# Reading the interface of a minibinder against a polyamine transporter subunit

The starting design is a 65-residue minibinder whose three helices lie against a largely helical surface of its target, a bacterial polyamine ABC transporter ATP-binding protein. All structures and binding effects described here come from computation, and none from experiment.

Target sequence: MMTDDRVIQRDLNFRVEQGSVFVIMGESGCGKSTLLRHLVGLNTPAAGRVLLGGREAGAAAAQHSHPFGVLFQGGALWSSMTVADNVALPLQLRGGVPPALISELVAFRLALVGLHGFGHLYPAQLSGGMRKRAGLARALVLDPPLLLLDEPSAGLDPLSSRRLDELILALREHLGITIVMVTHELDSIFAIADDGIFLDVRSKTAIADGNPRLLRTASPHPAVRAFLNRQEAGAFSYSMDDSPCNASVPF

Starting binder: MKKLKFSKFFKDFFSNLKKLEKSFRKILKKLRAFLRKSAENGDDIDRELLRTFLKKIERIVRLFF

Predicted starting complex, target first:
């Protein structure tokens, strides 16, 4: 991955197990959201390719299949449309679904995210957590095997974030959907992730992979343990390599 | 190292979902009927997509009802 003549990440090789919650972790600036955009085929990688079910991402989309649903951090519901109309959009744009079934399929998806009976409301009438669940219903409406979530809990209060995490876990556990999630929220990571990778800003590659709960204690890489334990790298980083100020400015 | 446990909110959510059993079974019935009729008429309908919807709704009905 590259932007503006800088290499963001290189030599990324990872696989997501079907039916798992896979998290992409790392500090700000590591390219987590850029990686997700490459996975959906919005960006062309500088080298290599992205495979979905053994096919390149662009080829999967071009077959008029629905390989994934997406919830981007900035992806808002259309304020001029009801919740039901927002959720219906992918069905209408895709085609091949009889119009007589669309409202019933939409109502089913809304029930699945805990919004039964709210389809007639506009997004402004929903709480932030309800708007996120409505966006999730839209991402699910074509019943994709893969769900891609970009910072899904960003901007939510702790209770709403917890409820969204519970919903994500339920989707994986009961519906068998595969989920790839970009987040820096430790509570979400430890609550729902099965597996993951950690992207490093300095080396510009993945420096850890595996279950985040195990990496928290067992990873050999100090940056990974610091991130997952919130052991502030300030004291650790300042004292080791590039901190003559700490050595020359005793308190 | 603990996964998220189901809260009271989530248990109430599934209990309320059970109240919709007749609605879900009705959707299944309509979906099955439409797939039969579409095959007979040769409509330009994406039958694979509709079968995907059918399988998922059937799974939910089995899990909760």
């Amino acid at each position: 991955m590259m932007t503006d003549d800088r290499v963001i990440q290189r030599d990324l090789n990872f696989r997501v197990e079907q039916g798992s919650v896979f998290v992409i972790m790392g500090e700000s600036g590591c390219g987590k959201s850029t990686l997700l955009r490459h996975l959906v085929g919005l960006n062309t990688p500088a080298a290599g390719r992205v495979l979905l079910g053994g096919r390149e991402a662009g080829a999967a989309a071009a077959q008029h299949s629905h390989p994934f649903g997406v919830l981007f951090q900035g992806g808002a519901l259309w304020s001029s449309m009801t919740v039901a109309d927002n959720v219906a959009l992918p069905l209408q744009l895709r085609g091949g679904v009889p119009p007589a079934l669309i409202s019933e399929l939409v109502a089913f998806r809304l029930a699945l995210v805990g919004l039964h009976g709210f389809g007639h409301l506009y997004p402004a009438q929903l709480s932030g957590g309800m708007r996120k669940r409505a966006g999730l219903a839209r991402a699910l409406v074509l019943d994709p095997p893969l769900l891609l979530l970009d910072e899904p809990s960003a901007g939510l209060d702790p209770l709403s974030s917890r409820r969204l995490d519970e919903l994500i876990l339920a989707l994986r556990e009961h519906l068998g959907i595969t989920i790839v999630m970009v987040t820096h929220e430790l509570d979400s990571i430890f609550a729902i992730a099965d597996d993951g990778i950690f992207l490093d800003v300095r080396s510009k590659t993945a420096i850890a992979d595996g279950n985040p709960r195990l990496l928290r204690t067992a990873s050999p890489h100090p940056a990974v343990r610091a991130f997952l334990n919130r052991q502030e790298a300030g004291a650790f980083s300042y004292s080791m390599d590039d901190s003559p100020c700490n050595a020359s400015v005793p308190f | 190292m603990k996964k998220l446990k189901f809260s009271k909110f989530f248990k109430d959510f599934f209990s309320n979902l059970k109240k919709l059993e007749k609605s879900f079974r009705k959707i299944l019935k309509k979906l099955r009927a439409f797939l039969r009729k579409s095959a007979e008429n040769g409509d330009d309908i994406d039958r694979e997509l509709l079968r995907t919807f059918l399988k998922k709704i059937e799974r939910i009905v089995r899990l909760f009802f």

Binder helix 1 lays Phe9, Phe10 and Phe13 across the target's Arg163, Glu166, Ala170 and Leu112 to Gly114. Helix 2 runs past target His116, Phe108 and Glu104 toward Pro98. The following loop meets target Arg94, and helix 3 returns along Asp143 and Phe108 to His174 and Leu175. Each mutant is made from, and compared with, the best design so far, called the baseline.

## The Arg94 edge and the helical faces

With L49K, predicted affinity falls. Leu49, in binder helix 3, rests against target Arg94, and the mutant cannot be placed reliably on the target. Putting a lysine beside an arginine plausibly trades a useful nonpolar contact for charge repulsion. Leu49 stays.

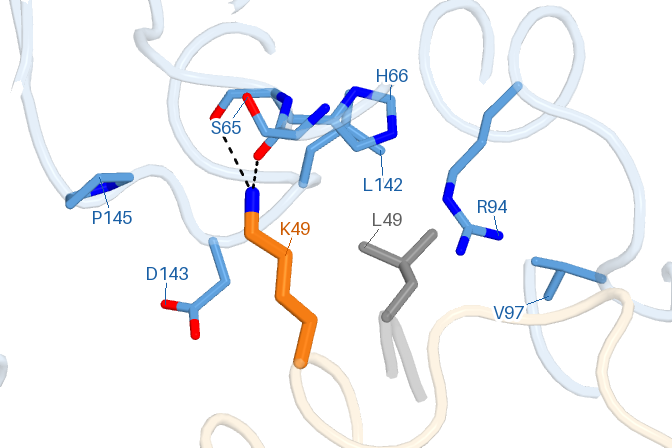
L49K near target Arg94, Leu142 and Asp143, with the old side chain gray, the new one orange and target residues blue. Here and below, any dashes link polar atoms that lie close in one sampled model; only those that persist from model to model count as bonds in the text.

F6I/D46E/K56A is predicted to impair binding and is set aside. Binder Phe6 only grazes the target, but Asp46 forms a salt bridge with target Arg94 and a backbone hydrogen bond with Gly96, while binder Lys56 pairs with target Asp143. Glutamate lengthens the loop's acidic side chain, and alanine cannot form the Asp143 pair. Either could matter, but the mutant has no dependable pose to inspect.

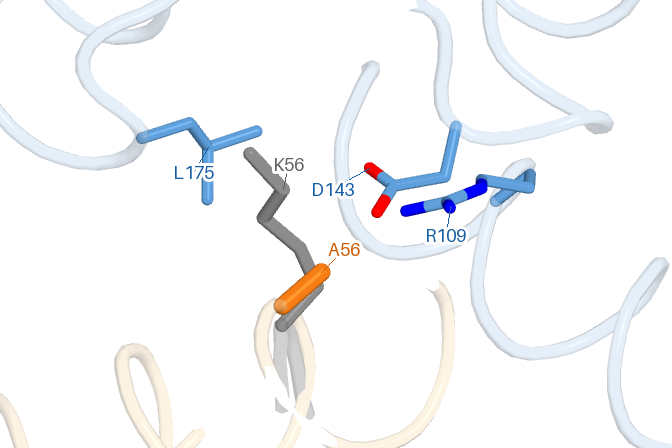
K56A beside target Arg109, Asp143 and Leu175.

Predicted affinity also decreases with F10L/K30E/K56L, so the baseline stands. The original residues contact target Glu166 and Ala170 (Phe10), Glu104 (Lys30), and Asp143 and Leu175 (Lys56). The mutant's placement is uncertain. Turning the Glu104 salt bridge into a meeting of negative charges is a likely cost, though the leucines may contribute.

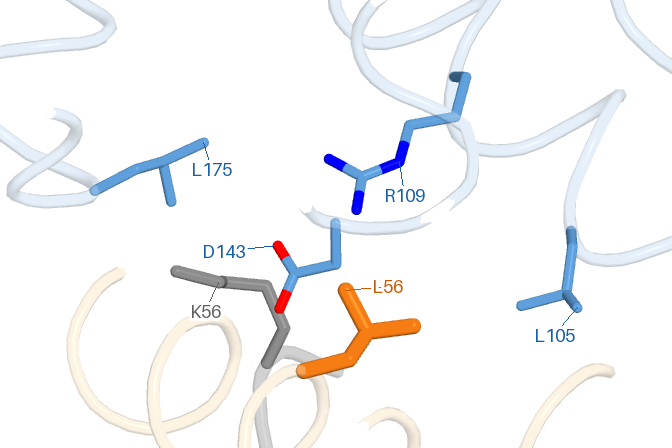
K56L among target Leu105, Arg109, Asp143 and Leu175.

F9M/F10D/I57Q lowers predicted affinity and is dropped. Binder Phe9 lies against target Arg163, Phe10 against Glu166 and Ala170, and Ile57 against Phe108. No clear binding mode emerges for the mutant. Chemistry suggests that an aspartate would repel Glu166 and that a polar glutamine would cover Phe108 poorly.

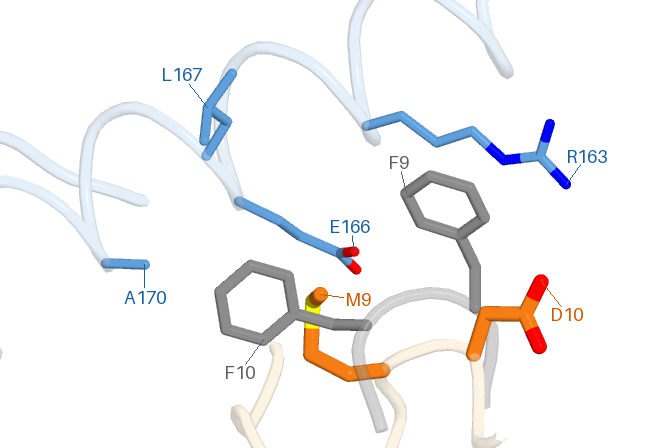
F9M/F10D laid onto the baseline pose, near target Arg163, Glu166, Leu167 and Ala170.

For I27K, predicted affinity falls. Ile27, in binder helix 2, touches target Glu104, so lysine might seem to offer a salt bridge, yet the mutant finds no convincing position. Target Phe108 is also nearby, and this spot may need a compact hydrophobic side chain more than a complementary charge. Ile27 is retained.

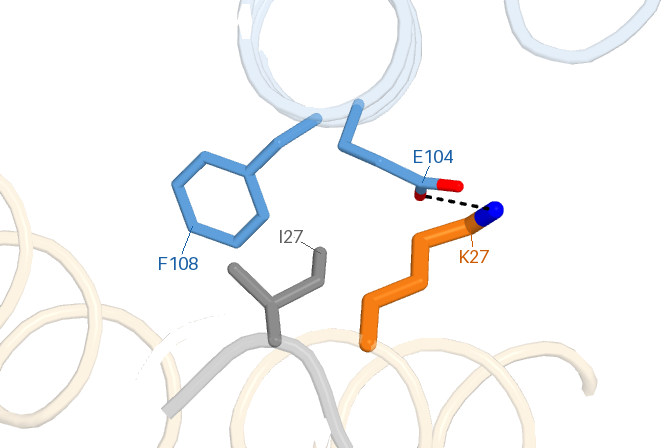
I27K next to target Glu104 and Phe108.

K3I/L49V/F53N is predicted to impair binding, leaving the starting design as the baseline. It removes binder Lys3, which pairs with target Asp194 but also sits near Arg172 and Arg213, and it shortens Leu49 beside target Arg94. It also replaces Phe53, whose ring lies among target Leu91, Leu105 and Leu142. The new contacts are unresolved, but a small, polar asparagine probably fills that space badly.

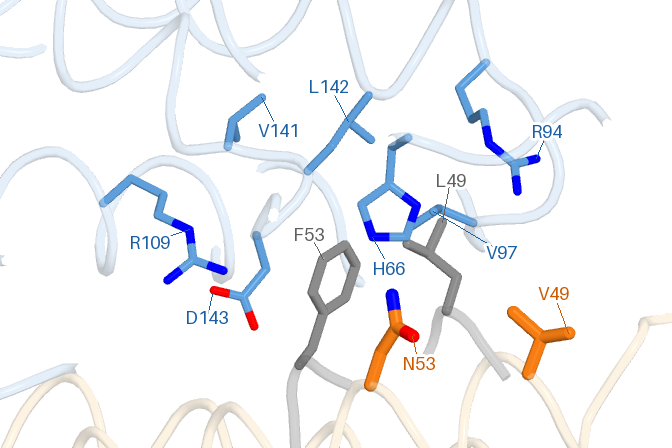
L49V/F53N superimposed on the baseline pose, with target Arg94, Arg109, Leu142 and Asp143.

## Helix 3, from His174 to Arg109

L63W leaves predicted affinity about the same and is not adopted. Binder Leu63 leans on target His174, whereas tryptophan only brushes it. Elsewhere, binder Leu4 gains contact with target Leu169. The larger side chain appears to bring no net benefit.

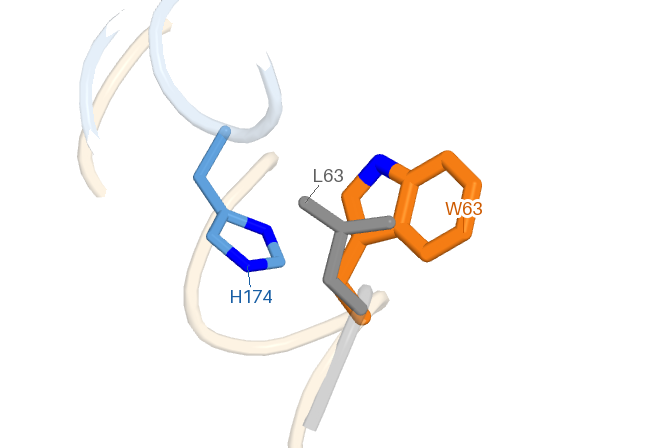
L63W beside target His174.

With K56Q, predicted affinity rises, and the mutant becomes the baseline. Binder Lys56 has a salt bridge to target Asp143 and a hydrogen bond to the Leu175 backbone. Glutamine gives these up and hydrogen-bonds to both Arg109 and Asp143 while staying against Leu175. A neutral amide can donate and accept hydrogen bonds, which probably suits this mixed-charge patch better than a positive group near Arg109.

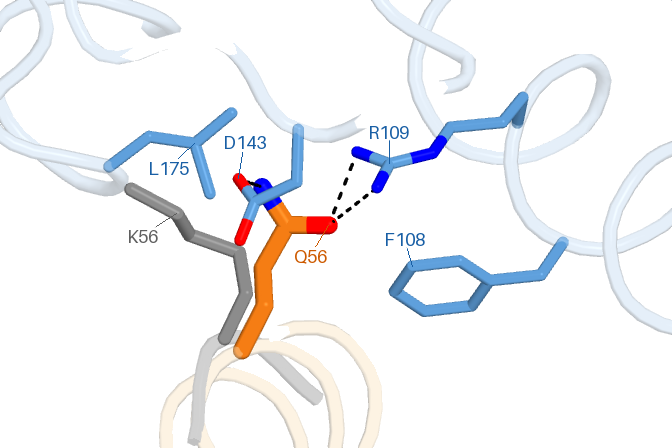
K56Q with target Phe108, Arg109, Asp143 and Leu175.

L20I/F53Y/R59H is predicted to improve binding, and all three mutations carry forward. Binder Ile20 keeps the contact with target His116, while His59 loses the arginine's hydrogen bond to the His174 backbone and its contact with Leu175. Tyr53 now lies against target Leu105, Phe108 and Arg109, and hydrogen-bonds to Arg109 and the Val141 backbone.

The whole binder shifts as well. Its Phe9 moves from target Arg163 to Glu166 and Ala170, Ile27 reaches target Phe108, and binder Ser7 and Phe10 let go of Glu166. The tyrosine hydroxyl is an attractive explanation, but this mutant does not isolate it.

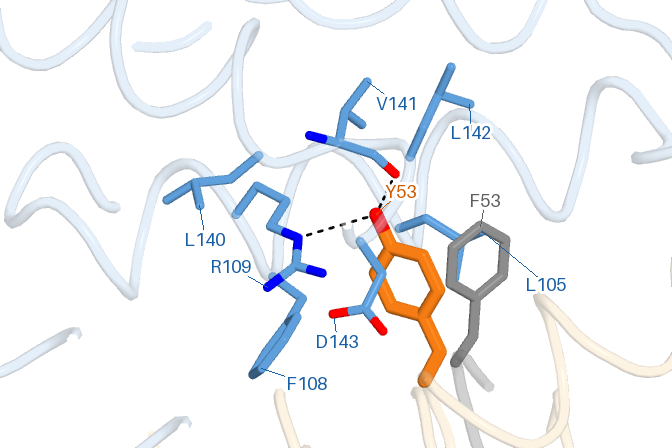
F53Y among target Leu105, Phe108, Arg109 and Val141.

Predicted affinity falls sharply with K3S/L49V/H59T, which is discarded. In this baseline, binder Lys3 has no stable partner, His59 only skims target His174, and Leu49 sits against target Leu142. The mutant cannot be positioned with confidence. Shortening Leu49 is the natural suspect because it has the clearest contact to lose, although the other mutations cannot be cleared.

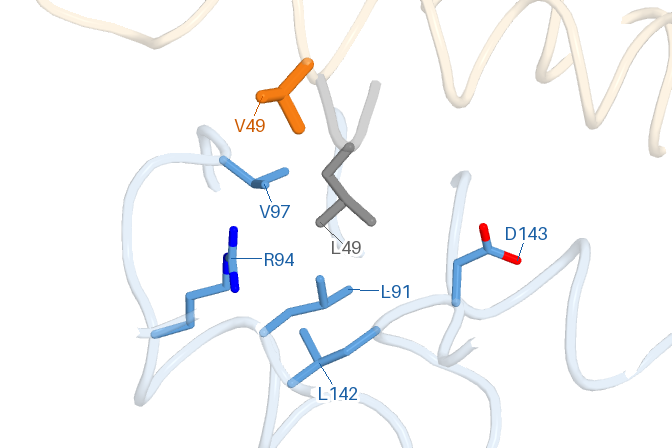
L49V overlaid on the baseline pose, near target Leu91, Arg94, Val97 and Leu142.

F64L causes a large decrease in predicted affinity, so Phe64 stays. This ring near the binder's C terminus contacts target His174, and with leucine the complex has no reliable arrangement. The contact seems modest for so large an effect, so the ring may also support the binder's own fold.

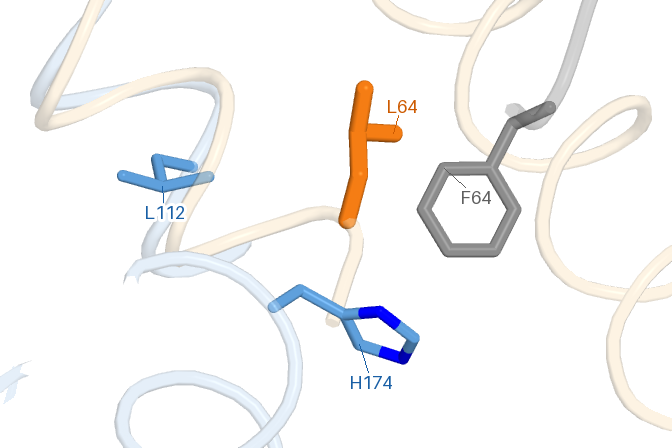
F64L laid onto the baseline pose, with target Leu112 and His174.

## The loops and the hydrophobic center

Predicted affinity increases with L17M, which joins the baseline. At this point in binder helix 2, neither the outgoing leucine nor the methionine makes a consistent target contact. The contacts do not explain the gain.

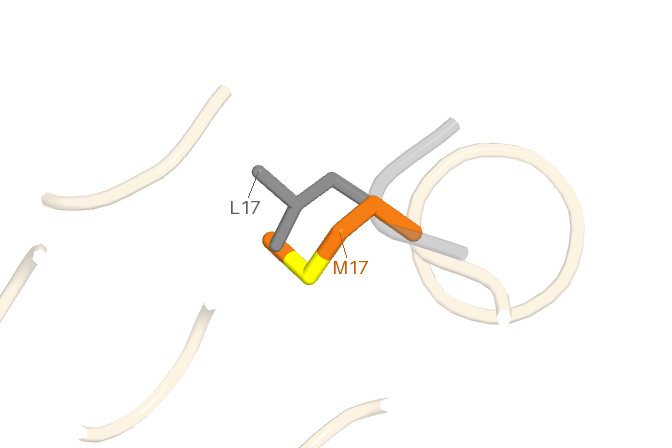
L17M, with no target residue close enough to be drawn.

F14L/K19L/D46H is predicted to impair binding severely and is not kept. Binder Phe14 rests on target Leu112, whereas Leu14 merely grazes Ala111, and position 19 loses a faint contact with target His116. His46 stays against target Gly96 but lacks both the Arg94 salt bridge and the Gly96 backbone hydrogen bond. New contacts from binder Lys5 to target Glu166 and from the Ile45 backbone to Arg94 do not compensate. Weaker anchoring by both loops is a reasonable reading.

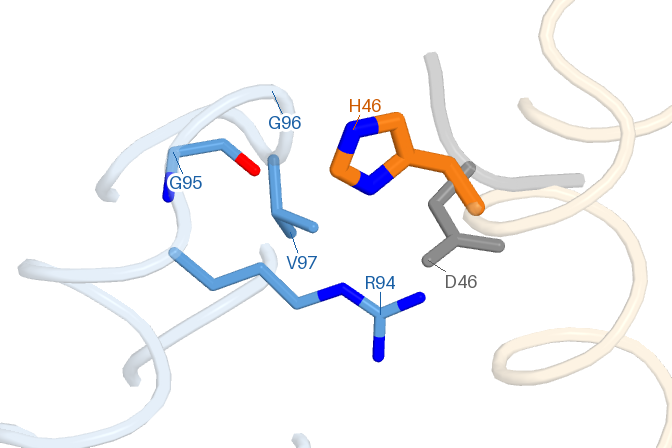
D46H beside target Arg94, Gly95, Gly96 and Val97.

With F13I/L31T/Y53F, predicted affinity falls steeply, and the baseline holds. Binder Phe13 spans target Val113, Gly114, Arg133 and Leu167, but isoleucine reaches only Gly114. Binder Leu31 covers target Leu101 and Leu105, while threonine hardly meets Leu101. Phe53 returns to its original neighbors without the tyrosine's hydrogen bonds. Helix 3 gains some packing elsewhere, though Leu49 leaves target Leu142. Each mutation gives something up, so the cost may be shared.

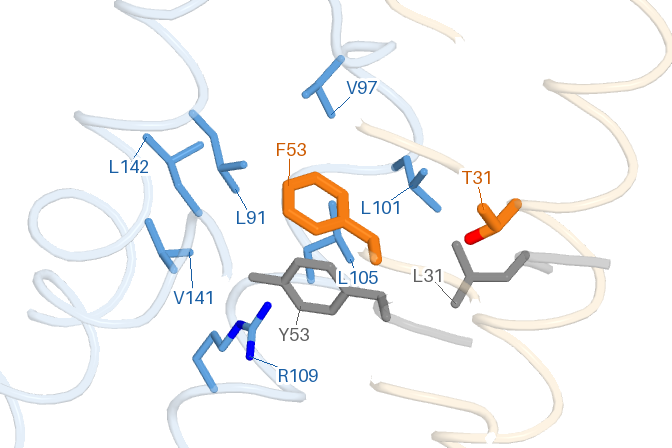
L31T/Y53F with target Leu101, Leu105, Arg109, Val141 and Leu142.

F6I/F14L/Y53K greatly decreases predicted affinity and is also dropped. It removes the binder rings lying lightly against target His174 (Phe6), on Leu112 (Phe14), and among Leu105, Phe108 and Arg109 (Tyr53). No trustworthy pose results. Lost aromatic packing and a lysine close to Arg109 are both plausible causes.

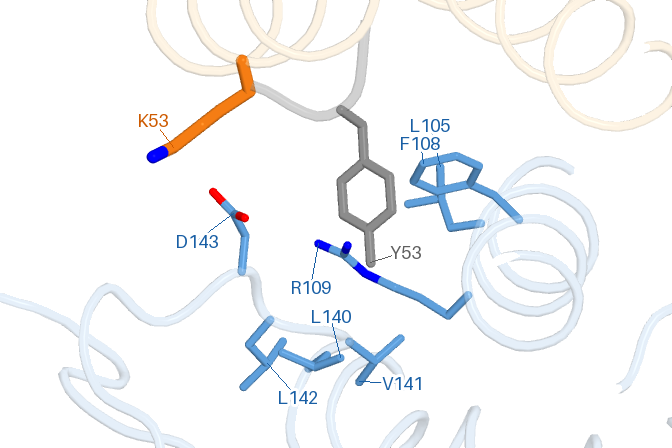
Y53K superimposed on the baseline pose, among target Leu105, Phe108, Arg109 and Val141.

## Around Leu101 and Glu104

K26R/F34R/T52N is predicted to improve binding and becomes the baseline. In binder helix 2, Lys26 has no regular partner, whereas Arg26 forms a salt bridge with target Glu104. Arg34 preserves the phenylalanine's contacts with target Pro98 and Leu101, presumably through the nonpolar stretch of its side chain. In helix 3, Asn52 touches target Asp143 more lightly than threonine does. The new salt bridge may drive the gain, but it is not tested alone.

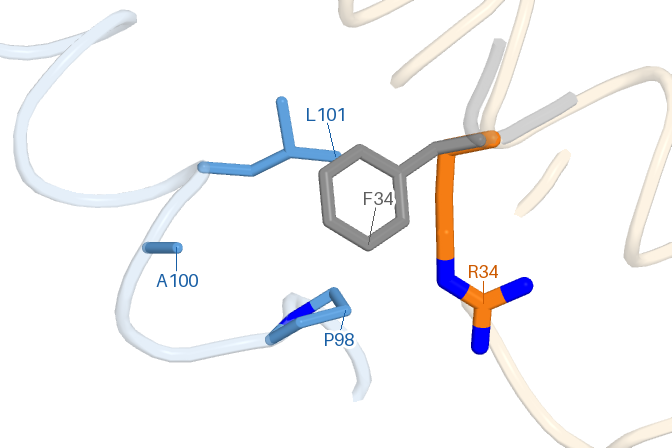
F34R near target Pro98, Ala100 and Leu101.

For K30M/L50F/F64M, predicted affinity falls by a wide margin, and the mutations are not kept. Binder Met30 touches target Leu101 and Glu104 but cannot reproduce the lysine's salt bridge. Phe50 meets target Val97 and Leu101 just as leucine does, and position 64 now has no persistent target contact with either side chain.

The pose shifts. Binder Leu49 and Tyr53 gain packing with target Arg94 and Val141, while Phe6, Phe9 and Phe10 lose target Ala170, Glu166 and Leu112, respectively. The missing charge pair and a loosened helix 1 could both contribute.

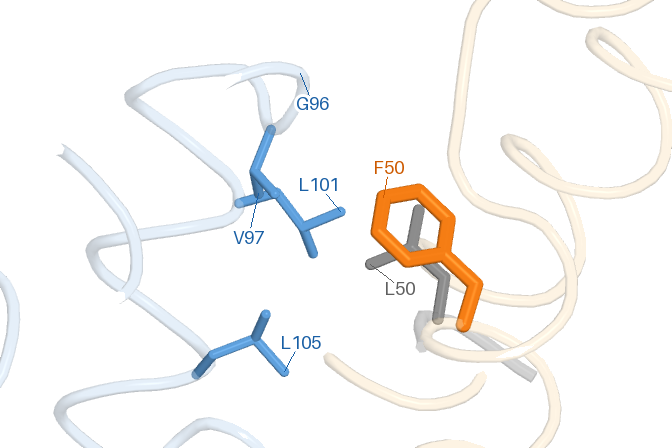
L50F beside target Gly96, Val97, Leu101 and Leu105.

## The interface as a whole

The best design carries L17M/L20I/K26R/F34R/T52N/F53Y/K56Q/R59H. Its predicted affinity is far higher than that of the starting design, and its interface is modelled with confidence.

Final binder: MKKLKFSKFFKDFFSNMKKIEKSFRRILKKLRARLRKSAENGDDIDRELLRNYLKQIEHIVRLFF

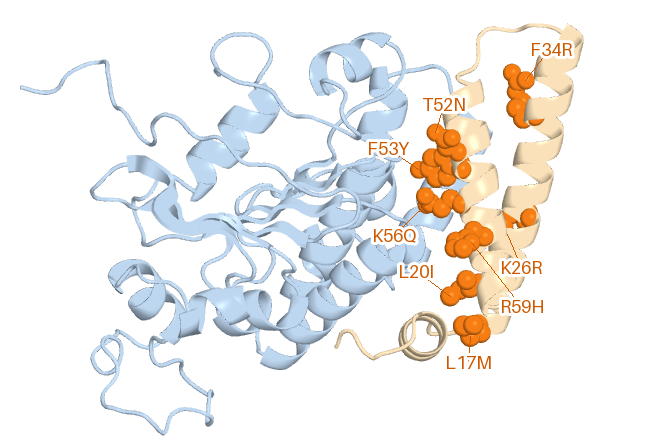
The final complex, with the target pale blue, the binder pale orange and side chains that differ from the start as orange spheres.

The predictions favor a broad hydrophobic face. Binder Phe6, Phe9, Phe10, Phe13 and Phe14 cover the target around Ala111 to Gly114 and Arg163 to His174. Binder Phe24, Ile27 and Ile57 surround target Phe108, while Leu31, Leu49 and Leu50 cover the target's Val97, Leu101, Leu105 and Leu142.

They also favor polar groups matched to their whole neighborhood. The clearest case is a neutral amide at binder position 56, bonding to target Arg109 and Asp143. Evidence from combined mutations supports a tyrosine at 53 for Arg109 and the Val141 backbone, an aspartate at 46 for Arg94, and positive side chains at 26 and 30 for Glu104.

The predictions argue against lysine at binder positions 27 and 49. Less directly, they disfavor shrinking the aromatic residues in and beside helix 1, putting asparagine or lysine at 53, and giving up the salt bridges to target Arg94 and Glu104. Positions with little target contact deserve care too, since predicted binding is better with methionine at 17 and phenylalanine at 64 than with leucine at either.